Design review: a minibinder for UDP-glucuronate decarboxylase

The binder covers a largely helical face of UDP-glucuronate decarboxylase and reaches onto a neighbouring strand and loops. It has 75 residues, arranged as an N-terminal loop and two helices with an aspartate-rich stretch between them. All structures and changes in binding described here are computed, and none has been confirmed by measurement.

Target sequence: MRYLVTGGAGFIGSTLCRKLLTEGHSVACLDDLSTGNRENITELDVHERFEFFNHDLTKPFFPDKIDAIFNLACPASPVHYQYNPIRTLKMGTLAMYNVLGMASRLNVPILQASTSEIYGDPSEHPQKESYLGNVNPIGPRACYDEGKRVAEALCVAYESYNNVKVHIARIFNTYGPFMDPKDGRVVSNFIVQALRGKPITVYGNGSQTSSFCFVDDLVDGLIKLLNSDFRGPVNLGNPDEYSMIKFAEIIKKKTNSSSEIVFKDLPEDDPKKRCPDISLAKEFLNWEPKVSLEEGINKTIDWFKQK

Starting binder: SNFFEFYSPEQLFYKFKRAMIVLEELADDDDDDDDDDDEIRELIEELIEAYRQVFKKLGAEKEFNEYLKELLEKL

Each candidate adds mutations to the running best and is compared with it. Mutations always refer to the binder.

Candidate 1. F4E is entered, and predicted affinity for the target is maintained. In the binder's N-terminal loop, Phe4 rests against target Ser160, and Glu4 hydrogen-bonds to the same serine. A small polar partner can plausibly accept either contact. The starting design remains the running best.

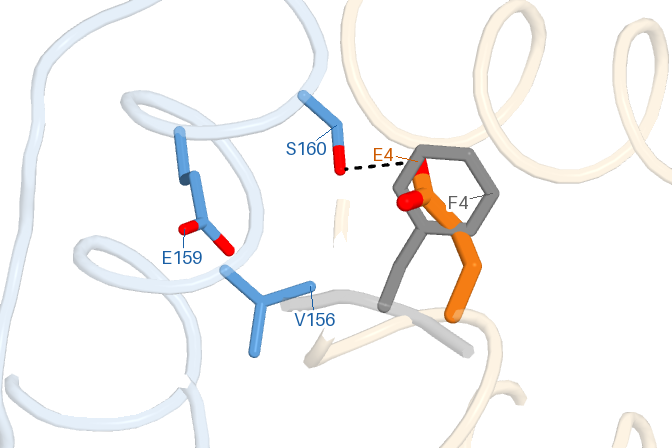
F4E beside target Val156, Glu159 and Ser160, with the old side chain gray, the new one orange and the target's residues blue. Only one of the repeated predictions is pictured each time, with dashes for its possible hydrogen bonds; only those that persist from model to model count as bonds in the text.

Candidate 2. In the prediction, F6A with E46K appears to compromise binding. The binder's loop residue Phe6 lies against target Glu129, Gly232, Pro233 and Leu280, whereas Ala6 only grazes Gly232. On the second helix, Lys46 trades the glutamate's contacts with target Tyr97 for packing against Tyr158 and a hydrogen bond to Asn162. Losing the ring is the likelier cost, though the pairing leaves that open. Neither mutation is kept.

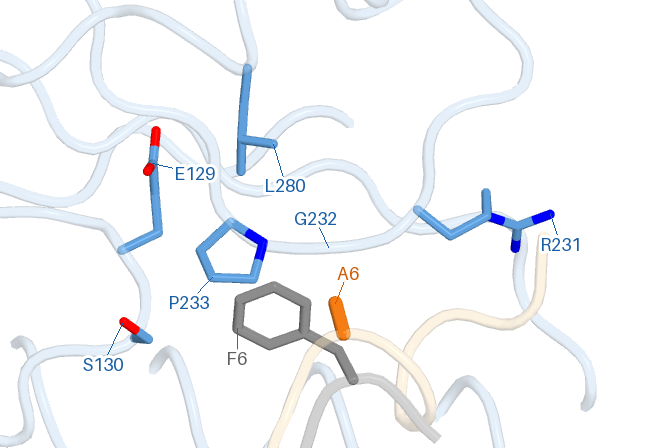
F6A with target Glu129, Ser130, Arg231, Gly232, Pro233 and Leu280.

Candidate 3. The sequence containing Y7K is predicted to bind the target far more loosely. In the binder's loop, Tyr7 contacts target Val156 and Pro233, but Lys7 cannot be placed with confidence. A flexible, charged chain is probably a poor substitute for a ring against these nonpolar residues. Tyr7 stays.

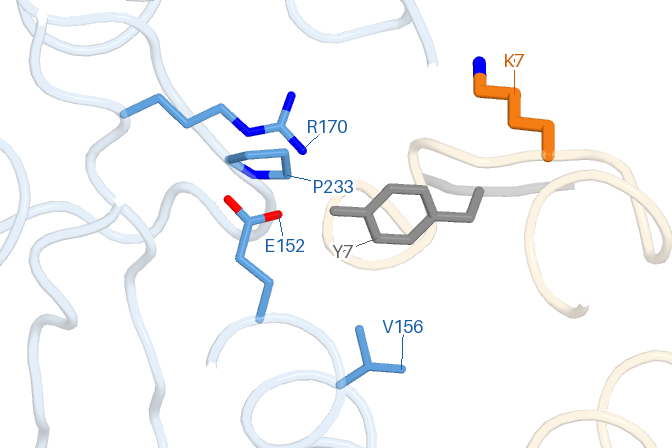
Y7K with target Glu152, Val156, Arg170 and Pro233.

Candidate 4. Computationally, the binder carrying N2Y and A19L binds very unfavorably compared with the running best. Near the N-terminus, Tyr2 leans on target Arg231, which Asn2 only brushes. On the first helix, Leu19 keeps the alanine's contact with target Val150 and also reaches Ala153. However, binder Lys15 loses its salt bridge to target Glu152, so the larger leucine may be nudging the helix out of place. Both mutations are dropped.

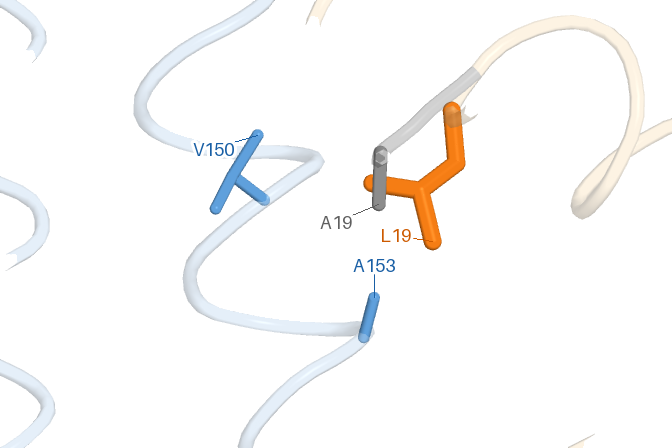
A19L with target Val150 and Ala153.

Candidate 5. For the F3R and L26I variant, the predicted strength of binding persists. The binder's loop residue Phe3 nestles among target Val156, Glu159, Ile168, Arg231 and Gly232. Arg3 gives up most of this for a salt bridge to Glu159, while sitting near the like charge of Arg231. On the first helix, Ile26 keeps the leucine's contact with target Leu89 and adds Lys90. Gains and losses may cancel, and the running best is unchanged.

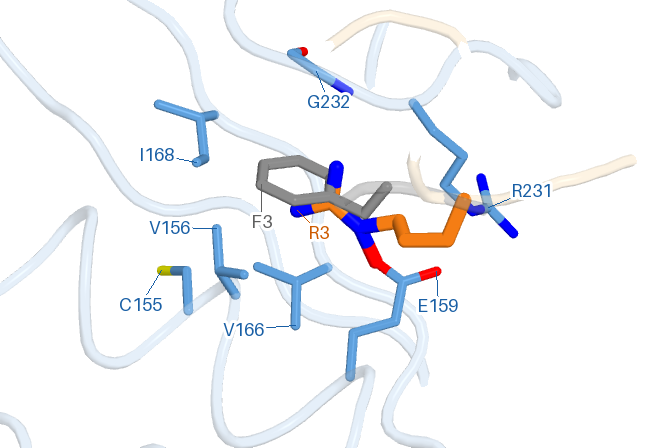
F3R with target Cys155, Val156, Glu159, Val166, Ile168, Arg231 and Gly232.

Candidate 6. In comparison to the running best, the binder carrying F3Y and Y7L shows a predicted loss of affinity. Tyr3 retains much of the phenylalanine's packing and adds a hydrogen bond to target Glu152. Leu7, however, finds no stable partner where the tyrosine meets target Val156 and Pro233. Together with Y7K, this suggests that position 7 needs its ring, although F3Y may share the cost. Neither is kept.

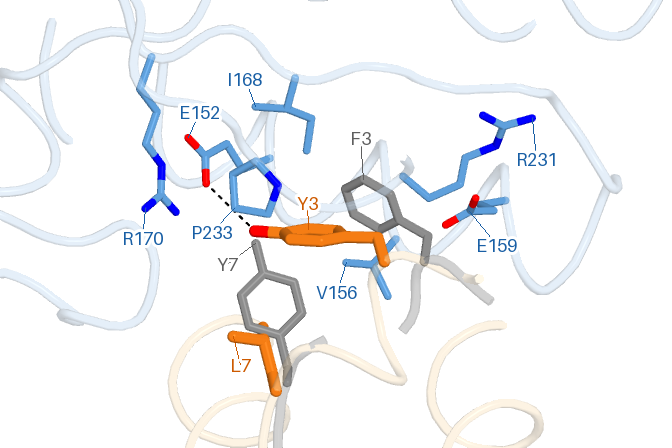
F3Y and Y7L with target Glu152, Val156, Glu159, Ile168, Arg170, Arg231 and Pro233.

Candidate 7. E39I is entered, and predicted affinity improves. On the binder's second helix, Glu39 hardly reaches target Leu94 and Tyr97, while Ile39 sits against both. A branched hydrocarbon probably suits this leucine and aromatic ring better than a carboxylate, which prefers water. Nearby salt bridges also rearrange, with binder Asp36 moving from target Lys90 to Arg87 and binder Asp29 picking up Lys90. This becomes the running best.

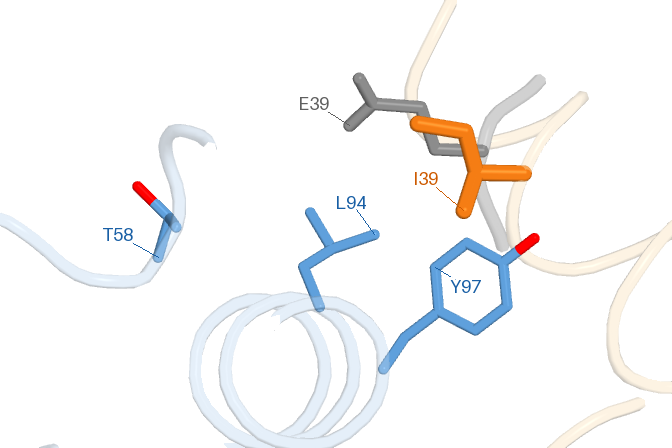
E39I with target Thr58, Leu94 and Tyr97.

Candidate 8. In the prediction, F3W with F6H appears to compromise binding severely. Trp3 stays in the phenylalanine's site but loses target Val166, Ile168 and the backbone hydrogen bond to Glu159. His6 only skims the target loops that Phe6 lies firmly against. One ring may be too bulky and the other too polar, but their effects cannot be separated. Both are dropped.

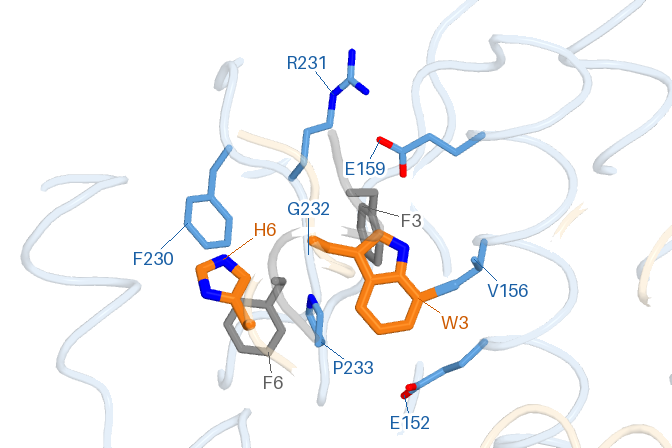
F3W and F6H with target Glu152, Val156, Glu159, Phe230, Arg231, Gly232 and Pro233.

Candidate 9. The sequence containing K15N and D37Q is predicted to bind about as tightly as the running best. On the first helix, Lys15 pairs with target Glu152 but also lies near the positive Arg170. Asn15 sheds both the attraction and the repulsion, perhaps an even trade, and hydrogen-bonds to target Arg149. On the second helix, Gln37 gives up the aspartate's salt bridge to target Lys90. Neither mutation is carried forward.

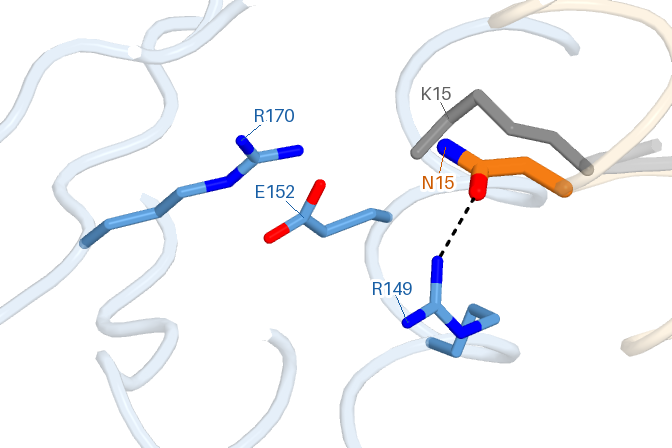
K15N with target Arg149, Glu152 and Arg170.

Candidate 10. Computationally, the binder carrying E46Q and E49K binds favorably compared with the running best. Both lie on the second helix. Glu46, which by now hydrogen-bonds to target Tyr158, passes that bond to Gln46, and Lys49 rests against target Tyr161 as the glutamate does. Binder Leu47 gains a contact with target Ala153. So little change does not explain the result, though reducing the binder's negative charge may help. The pair joins E39I in the running best.

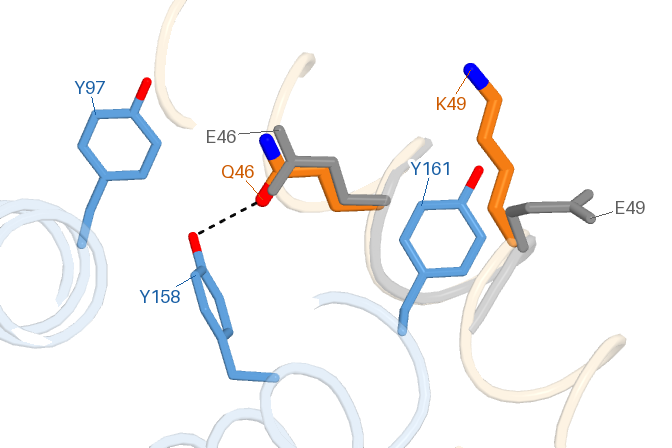
E46Q and E49K with target Tyr97, Tyr158 and Tyr161.

Candidate 11. For the S1M and Q53N variant, the predicted strength of binding shrinks. Where the terminal Ser1 only grazes target Arg231, Met1 forms a backbone hydrogen bond to it and contacts Phe230. Yet binder Phe3 loses its hold on target Glu159 and Val166. On the second helix, the shorter Asn53 largely gives up the glutamine's packing against target Tyr161. Either loss could be responsible, and both mutations are dropped.

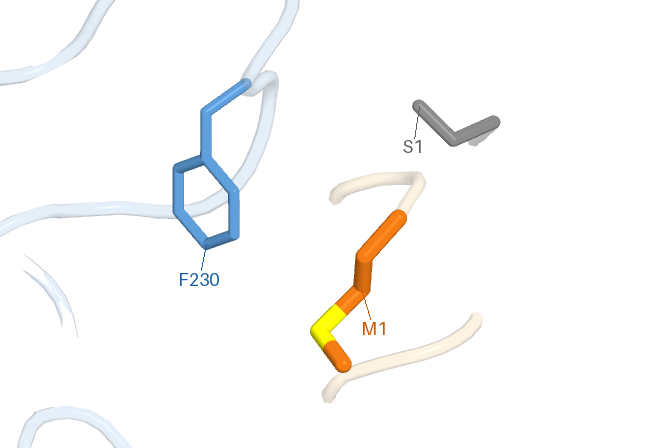
S1M with target Phe230, showing the old binder laid onto the new pose.

Candidate 12. In comparison to the running best, the binder carrying F6D and A50V shows a large predicted loss of affinity. Asp6 makes no lasting contact where Phe6 spans target Glu129, Ser130, Phe230, Gly232, Pro233 and Leu280. A short, charged side chain seems ill suited to covering that patch. On the second helix, Val50 keeps the alanine's contact with target Ala157 but swaps Tyr161 for Ser160, and its share of the loss is unknown. Neither is kept.

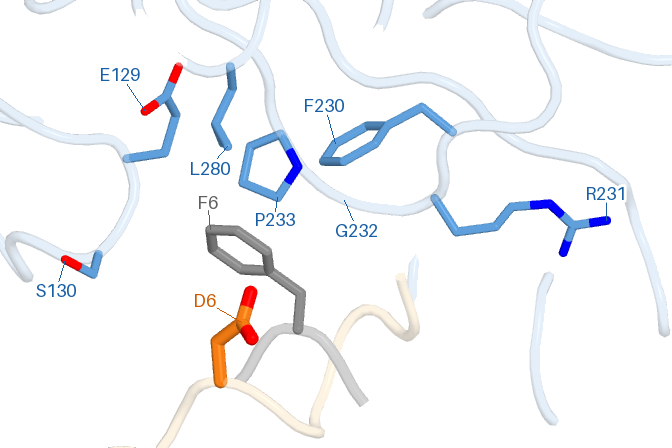
F6D with target Glu129, Ser130, Phe230, Arg231, Gly232, Pro233 and Leu280.

Candidate 13. D37M is entered, and predicted affinity is maintained. On the second helix, Met37 abandons the aspartate's salt bridge to target Lys90 and finds no steady replacement. Binder Asp32 takes up that lysine while Asp31 releases it. As with D37Q, neighbouring aspartates can probably cover for the missing charge. The running best stands.

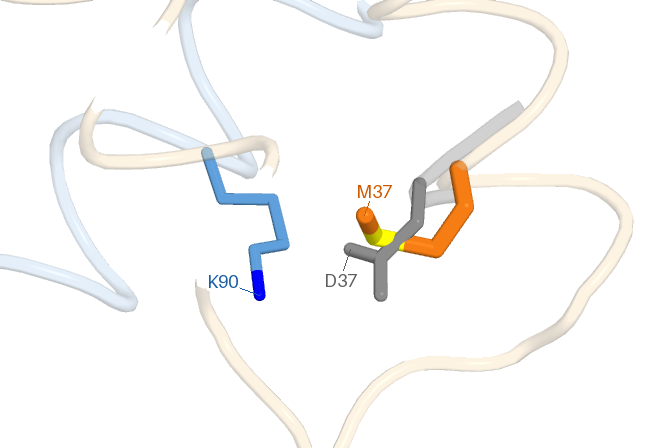
D37M with target Lys90.

Candidate 14. In the prediction, A50G with V54I appears to boost binding. On the second helix, Gly50 gives up the alanine's contacts with target Ala157 and Tyr161 but forms a backbone hydrogen bond to Ser160. Ile54 settles against that serine, which Val54 scarcely reaches. Binder Leu43 and Leu47 gain contacts with target Thr93 and Leu154, respectively. Removing a methyl group may let the helix sit closer while the isoleucine fills a gap, but neither is tested alone. Both enter the running best.

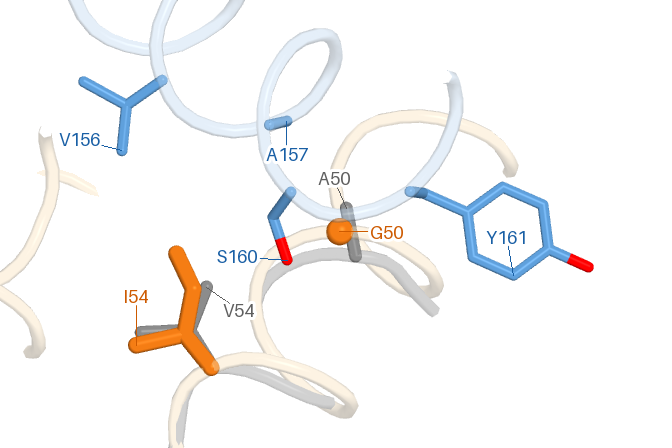
A50G and V54I with target Val156, Ala157, Ser160 and Tyr161.

Candidate 15. The sequence containing Q11W and A19L is predicted to bind the target far more loosely. On the first helix, Trp11 keeps the glutamine's contact with target Leu132 but loses its hydrogen bond to the Ser130 backbone. Leu19 again reaches target Ala153 as well as Val150, and binder Phe3 loses several contacts. Both candidates with A19L fare much worse, which suggests crowding without isolating it. Both mutations are dropped.

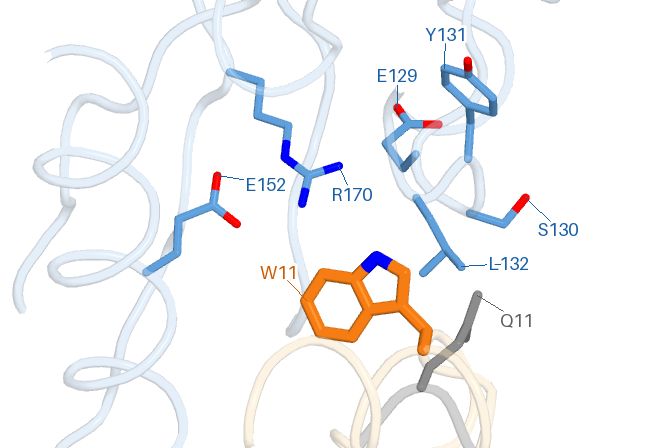
Q11W with target Glu129, Ser130, Tyr131, Leu132, Glu152 and Arg170.

The best design overall is candidate 14, which carries E39I, E46Q, E49K, A50G and V54I, all on the second helix. It is predicted to bind far better than the starting design, and its interface is modelled with confidence.

Final binder: SNFFEFYSPEQLFYKFKRAMIVLEELADDDDDDDDDDDIIRELIEQLIKGYRQIFKKLGAEKEFNEYLKELLEKL

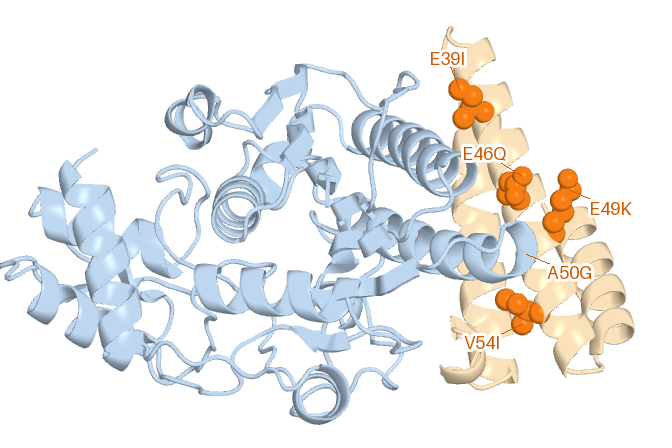
The final complex, with the target pale blue, the binder pale orange and the side chains that differ from the start as orange spheres.

The predictions favor keeping the binder's aromatic loop against the target surface around Val156, Gly232 and Pro233. Tyr7 has the most direct support, and every candidate that replaces Phe6 also fares worse, though always with a second mutation present. Position 3 is less settled: phenylalanine fits, and arginine is tolerated alongside L26I.

On the binder's first helix, they favor a small residue at 19, facing target Val150, and retaining Gln11 for its hydrogen bond to target Ser130. On the second, they favor a hydrophobic side chain at 39 against target Leu94 and Tyr97, the only gain traced to a single mutation. Binder Leu43, Leu47 and Tyr51, never varied here, extend that packing across target Leu154, Ala153 and Val156. Binder Gln46 with Lys49, and Gly50 with Ile54, are favored as pairs along the target helix bearing Tyr158, Ser160 and Tyr161.

Binder positions 4 and 37 look tolerant, as may 15. The predictions argue against stripping or charging the rings at 6 and 7 and, less certainly, against adding bulk at 19 or shortening Gln53.